# Side-chain changes in a nanobody against a DUF7878 protein

The starting design is a 119-residue nanobody modelled against a DUF7878 domain-containing protein from Gammaproteobacteria. Every effect comes from comparing models, so structures and outcomes alike are computed rather than measured.

Target: MNSMPCEINFQIVDRPEEPLTKMALSQVDGRLQILNEGRLIFSEDDICLAEFAAQLSNWLNKDFPCKPFIHESMDYEEPFVIMADVVDNDITLSSPWWVEGISSPSIFKLNEFIDAVNLFLNKFEEELPNISSIY

Starting design: QVQLQESGGGLVQAGGSLRLSCAASGSVSGLLKVGWYRQAPGKLRELVAAIFIGGETEYADSVKGRFTISRDNAKNTVYLQMNSLKAEDTAVYYCNAIQRGLGGADRYWGQGTQVTVSS

Computed backbone of the complex, before any changes:
Amino acid sequence: MNSMPCEINFQIVDRPEEPLTKMALSQVDGRLQILNEGRLIFSEDDICLAEFAAQLSNWLNKDFPCKPFIHESMDYEEPFVIMADVVDNDITLSSPWWVEGISSPSIFKLNEFIDAVNLFLNKFEEELPNISSIY
Amino acid sequence: QVQLQESGGGLVQAGGSLRLSCAASGSVSGLLKVGWYRQAPGKLRELVAAIFIGGETEYADSVKGRFTISRDNAKNTVYLQMNSLKAEDTAVYYCNAIQRGLGGADRYWGQGTQVTVSS
Repeated sequence: MNSMPCEINFQIVDRPEEPLTKMALSQVDGRLQILNEGRLIFSEDDICLAEFAAQLSNWLNKDFPCKPFIHESMDYEEPFVIMADVVDNDITLSSPWWVEGISSPSIFKLNEFIDAVNLFLNKFEEELPNISSIY
Repeated sequence: QVQLQESGGGLVQAGGSLRLSCAASGSVSGLLKVGWYRQAPGKLRELVAAIFIGGETEYADSVKGRFTISRDNAKNTVYLQMNSLKAEDTAVYYCNAIQRGLGGADRYWGQGTQVTVSS
């Protein structure tokens, strides 16, 4: 069985009422998991998923590849939860919330990480149609 | 604008030690991550070590146990203590920092400092 190079998986726990408004960005929470070659490196149940998706989408459209990505929220005590930085043809992922046993940064090929991000954004839109209109 | 100034590079015999410094100046508002990358001729840059705003550190497997990253917040300076140096540690070492900006995050690089380990 082939492991994907990078996987970004989610499960929505709290959904907003329809119709969607800008407030939905703060109202969609759930589980986020990241895997590197099938190995779990990040798993948290109380992630602000819509803020994460919006921040990823905006980074891809505005800041990629020249600036790093950060996932942050006023709901977190840490100043960031996930950071991604482009160095040459690689993405270095960093988090204060790595799963137990992960002590080195996770490095992905740039194209493999971007493919995982796009797949995540597409699946998130399938679960919440039109959420991207409020990013 | 943040400026990063590396110092401490040079020529050293195998088994020796060097201490690199990276001093941050300018519009420093709280560096989320400061790290060291290195690049040997004909190779891509690789992460060596990093220290995060909360104090957590990360190391490449090739340097664990030999290199130590540390921070002096009063001086906005990060240090890389390099012990038990090997010929394969020869490279240009670059300081790298990430800081929150107005619309996201900004990344800064130093000019690099040469470390040469002779046999």

Numbering is sequential along each chain. The binder's Leu32 and Lys33 (CDR1), Phe52 (CDR2) and Ile98 (CDR3) cover a largely hydrophobic patch around target Pro68, Phe80 and Met83. Charged CDR3 residues pair with target Lys67, Glu72 and Asp85, while the framework meets target Val87 and Asp88. Each step changes the incumbent, the best design so far.

## 1. I53P/R100S

In the I53P/R100S variant, predicted recognition of the target is better. In CDR2, Pro53 rests on target Pro79, which Ile53 only grazed. In CDR3, Ser100 gives up arginine's salt bridge to target Glu72 and hydrogen bond to the Pro79 backbone. Binder Glu58 also gains a hydrogen bond to target Ser94. Neither change can be credited alone, and both carry forward.

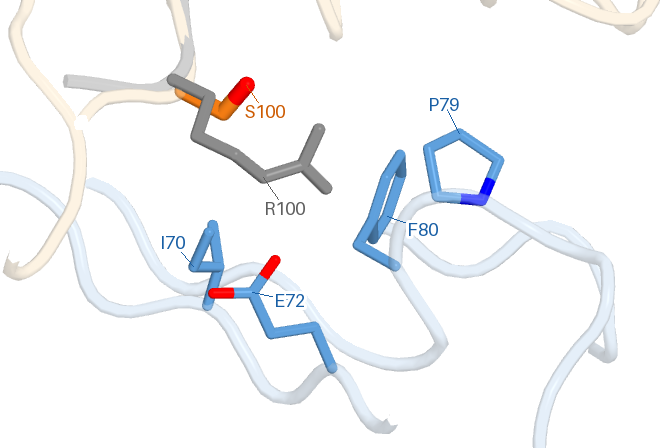
R100S near target Ile70, Glu72 and Pro79, with the old side chain gray, the new one orange and target residues blue. Only one of the repeated predictions is pictured each time, with dashes for its possible hydrogen bonds; the text follows the consensus of the predictions, so the two can differ.

## 2. E58S/S100K

The E58S/S100K variant is thought to leave this binder better able to bind the target. Lys100 restores both polar links to target Glu72 and Pro79 and lies against Ile70, plausibly because it combines a long aliphatic stem with a positive tip. In CDR2, Ser58 keeps contact with target Pro105 but loses glutamate's hydrogen bonds to Ser94 and Trp98. This variant becomes the incumbent.

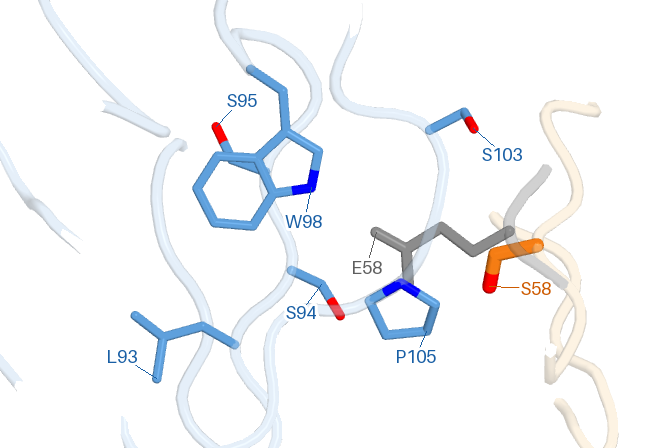
E58S beside target Ser94, Trp98 and Pro105.

## 3. V28I/R107K

The V28I/R107K variant should bind the target far less tightly than the incumbent. No reliable pose emerges. Val28 in CDR1 had no stable contact, whereas Arg107 in CDR3 paired with target Asp85 and hydrogen-bonded to the Cys66 and Val86 backbones. Lysine keeps the charge but probably cannot reproduce this branched network. Both changes are dropped.

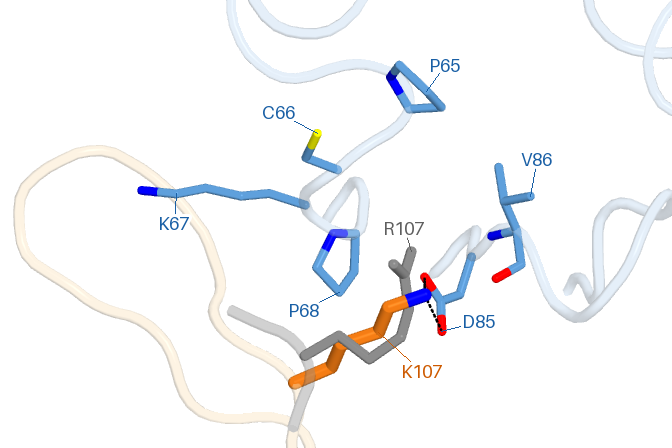
R107K among target Cys66, Pro68, Asp85 and Val86.

## 4. F52I/I98L

Following F52I/I98L, the target is expected to be bound worse than by the incumbent, which stays. Ile52 retains target Phe80 and trades Ser94 for Pro96, while Leu98 keeps isoleucine's partners, target Pro68, Met83 and Asp85. Binder Lys100 and Arg107 lose their hydrogen bonds to the target's Pro79 and Cys66 backbones, although Lys33 gains a salt bridge to target Asp85. Altered branching may shift the fit.

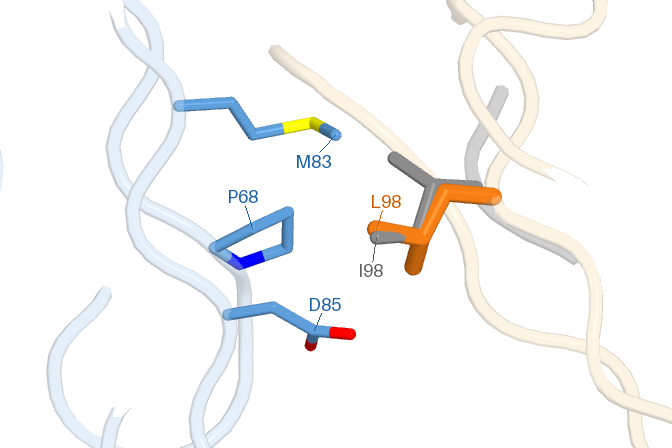
I98L against target Pro68, Met83 and Asp85.

## 5. Y59N/I98R

In the Y59N/I98R variant, predicted recognition is far poorer. Its placement is uncertain, and it is discarded. Tyr59 in CDR2 only brushed target Ser104 and Pro105, so Arg98 is the likelier cause. Despite nearby target Asp85, a long charged side chain probably fits badly against Pro68 and Met83.

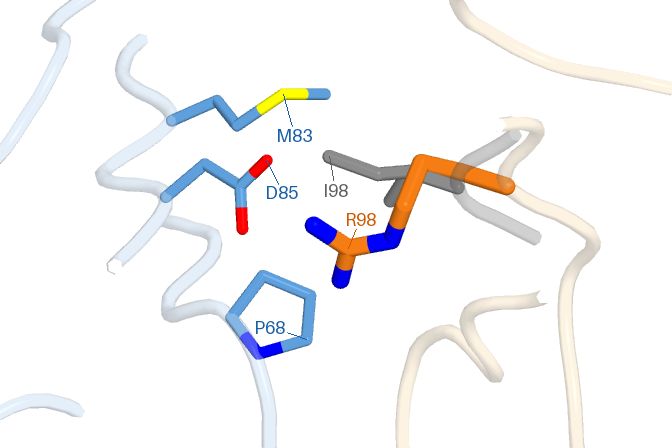
I98R laid onto the earlier design's pose, beside target Pro68, Met83 and Asp85.

## 6. Y59R/D106E

The Y59R/D106E variant is thought to leave this binder about as able to bind the target. Arg59 remains marginal at target Ser104 and Pro105. In CDR3, Glu106 preserves aspartate's salt bridge to target Lys67 and adds packing against it, suggesting that either acid serves. The incumbent stays.

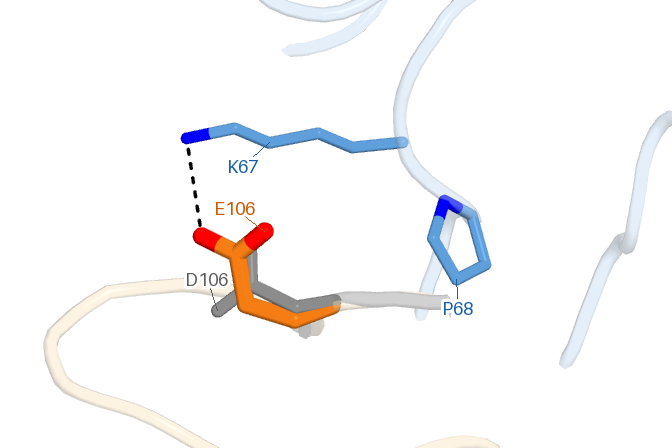
D106E beside target Lys67 and Pro68.

## 7. F52W/I98D

The F52W/I98D variant should bind far less tightly than the incumbent. It finds no dependable pose and is set aside. Asp98 would put a negative charge beside target Asp85 and remove hydrophobic cover from Met83. Tryptophan may also crowd the space Phe52 occupied by target Phe80 and Ser94.

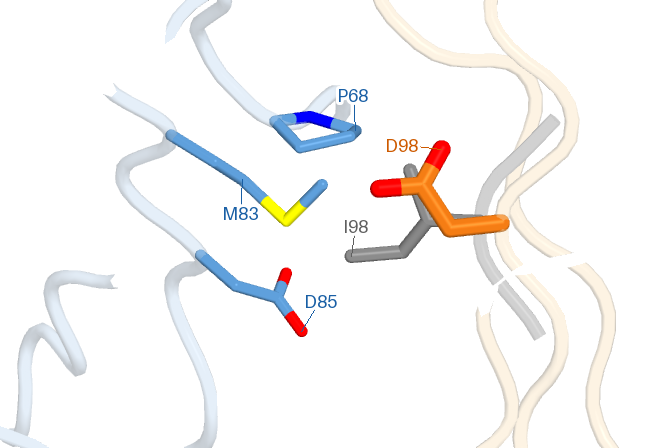
I98D laid onto the earlier design's pose, near target Pro68, Met83 and Asp85.

## 8. L32F/F52Y

Following L32F/F52Y, the target is predicted to be bound far worse. The pose is unresolved, and neither change is kept. Leu32 nestled among target Ile70, Pro79, Phe80 and Met83, where a rigid ring may not fit. Tyr52 would add a hydroxyl to the ring that met target Phe80 and Ser94.

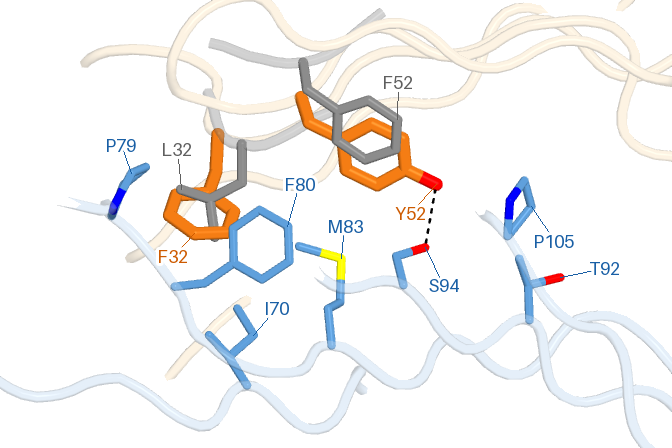
L32F/F52Y with target Ile70, Pro79, Phe80, Met83 and Ser94.

## 9. K100G/G103N

In the K100G/G103N variant, predicted recognition is poorer. Gly100 loses lysine's contacts with target Ile70, Glu72 and Pro79. In CDR3, Gly103 barely reached target Asp63, and Asn103 now makes a backbone hydrogen bond with target Lys67, apparently too little compensation. The incumbent stands.

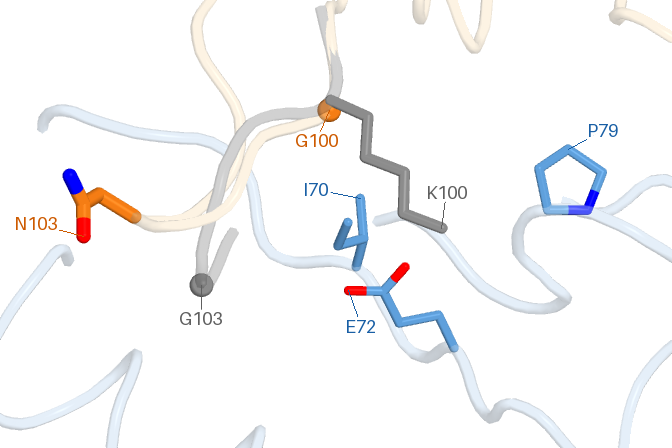
K100G/G103N with target Ile70, Glu72 and Pro79.

## 10. L32F/S58A

The L32F/S58A variant is thought to leave this binder far less able to bind. It has no trustworthy pose and is dropped. Ala58 removes only a hydroxyl beside target Pro105. Phe32 recurs from step 8 with the same result, which points to crowding around target Phe80 and Met83, though it is never tested alone.

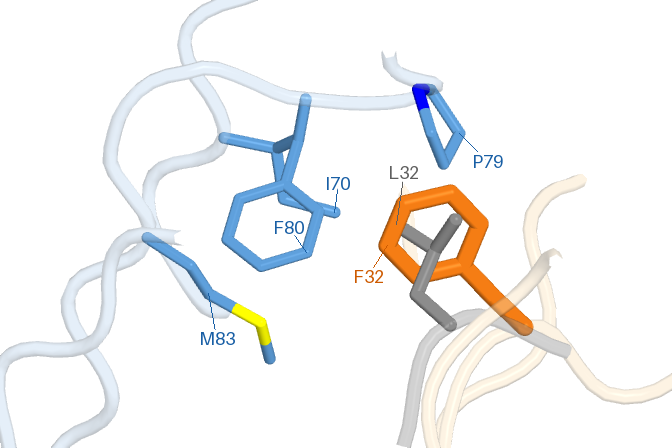
L32F among target Ile70, Pro79, Phe80 and Met83.

## 11. K33F/D106E

The K33F/D106E variant should bind less tightly than the incumbent, which remains. Glu106 again pairs with target Lys67, as it did without evident cost in step 6, so suspicion falls on Phe33. The ring keeps lysine's contact with target Met83 and adds Ser94, so lost packing does not explain the result. Removing a positive charge near target Asp85 might.

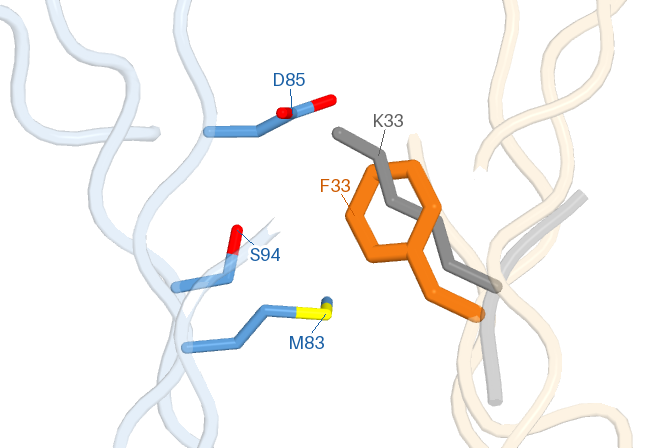
K33F near target Met83, Asp85 and Ser94.

## 12. F52G/D106L

Following F52G/D106L, the target is expected to be bound far worse. Gly52 has no side chain to cover target Phe80 and Ser94, and neutral Leu106 cannot form the salt bridge to target Lys67. Binder Lys100 and Arg107 also lose some packing. Either change could be costly, and neither is kept.

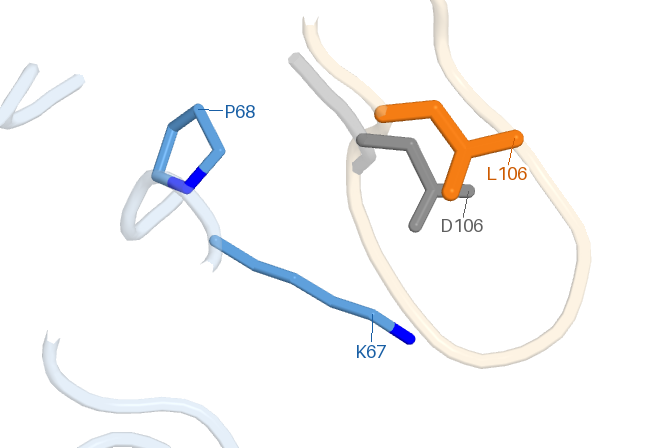
D106L beside target Lys67 and Pro68.

## 13. F52G/I98Q

In the F52G/I98Q variant, predicted recognition is far poorer. No convincing pose forms, and the incumbent holds. Gly52 again removes the ring that met target Phe80, while Gln98 would bring a polar amide against target Pro68 and Met83. Together they probably strip too much hydrophobic surface from the interface.

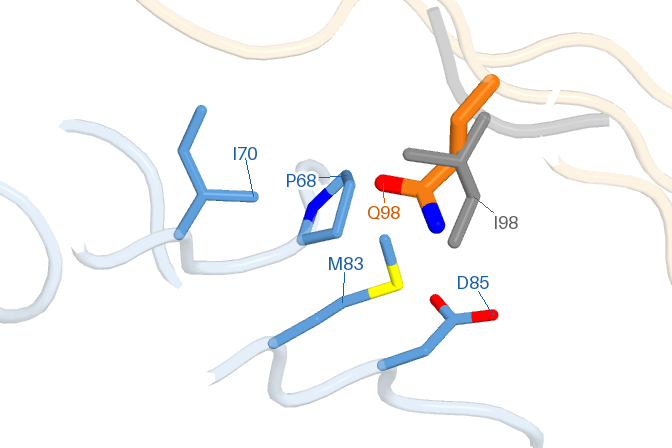
I98Q laid onto the earlier design's pose, with target Pro68, Met83 and Asp85.

## 14. K100G/G104N

The K100G/G104N variant is thought to leave this binder less able to bind, and is discarded. Gly100 forfeits the links to target Glu72 and Pro79, and Asn104 in CDR3 loses glycine's faint contact with target Ile70. The echo of step 9 suggests that Lys100 contributes, although the gain with Ser100 in step 1 implies that its salt bridge is not indispensable.

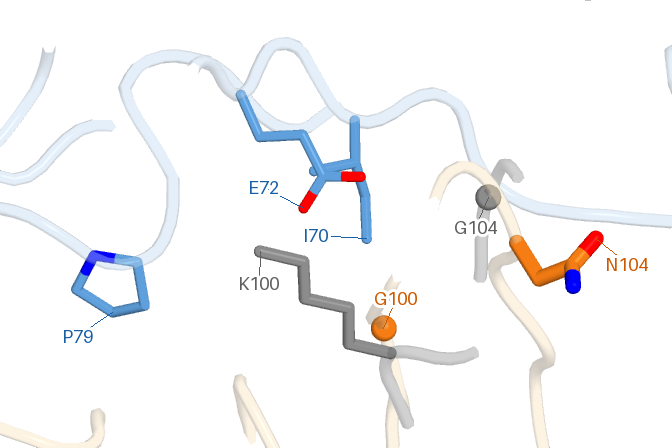
K100G/G104N with target Ile70, Glu72 and Pro79.

## 15. F52L/P53I

The F52L/P53I variant should bind more tightly than the incumbent. Leu52 keeps target Phe80 and exchanges Ser94 for Ser95 and Pro96. The restored Ile53 rests on target Pro79, which proline only grazed in the incumbent. Binder Lys33 and Tyr59 gain hydrogen bonds to target Ser94 and Ser103, respectively, and binder Glu56 reaches target Pro96. CDR2 may seat better with this pair, and both changes are kept.

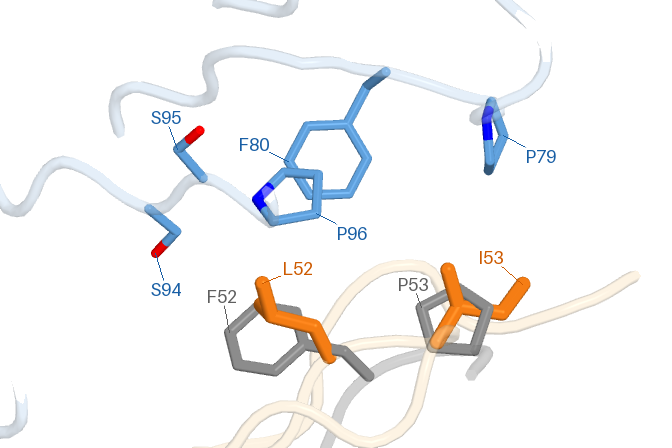
F52L/P53I against target Pro79, Phe80, Ser95 and Pro96.

## The best design and what the target favors

The step 15 variant is the best overall, with a confidently modelled interface and far better predicted binding than the start. Its net changes are F52L/E58S/R100K.

Final design: QVQLQESGGGLVQAGGSLRLSCAASGSVSGLLKVGWYRQAPGKLRELVAAILIGGETSYADSVKGRFTISRDNAKNTVYLQMNSLKAEDTAVYYCNAIQKGLGGADRYWGQGTQVTVSS

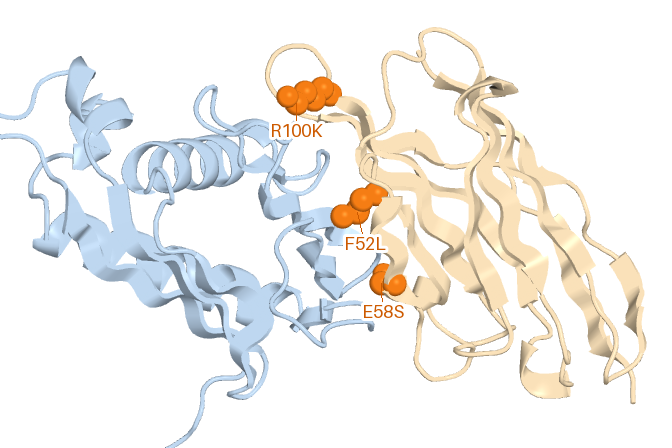
The final complex, with the target pale blue, the binder pale orange and side chains that differ from the start as orange spheres.

Because all changes came in pairs, preferences at single positions are inferred. The predictions favor medium-sized aliphatic side chains, the binder's Leu32, Leu52, Ile53 and Ile98, over target Pro68, Pro79, Phe80 and Met83. Around them, they favor Lys100 by target Glu72, either acid at 106 by target Lys67, Arg107 by target Asp85, and Lys33 by target Met83 and Ser94. Serine suffices at binder position 58. The framework's Tyr37, Arg45 and Trp109 cover target Val87 but remain untested.

The predictions argue against phenylalanine at binder positions 32 and 33, polar or charged residues at 98, glycine at 52 or 100, larger rings at 52, and loss of the acid at 106. Even conservative swaps, such as Ile52 with Leu98, or Lys107, appear in weaker-ranked designs, so this surface seems to demand shape as well as matching chemistry.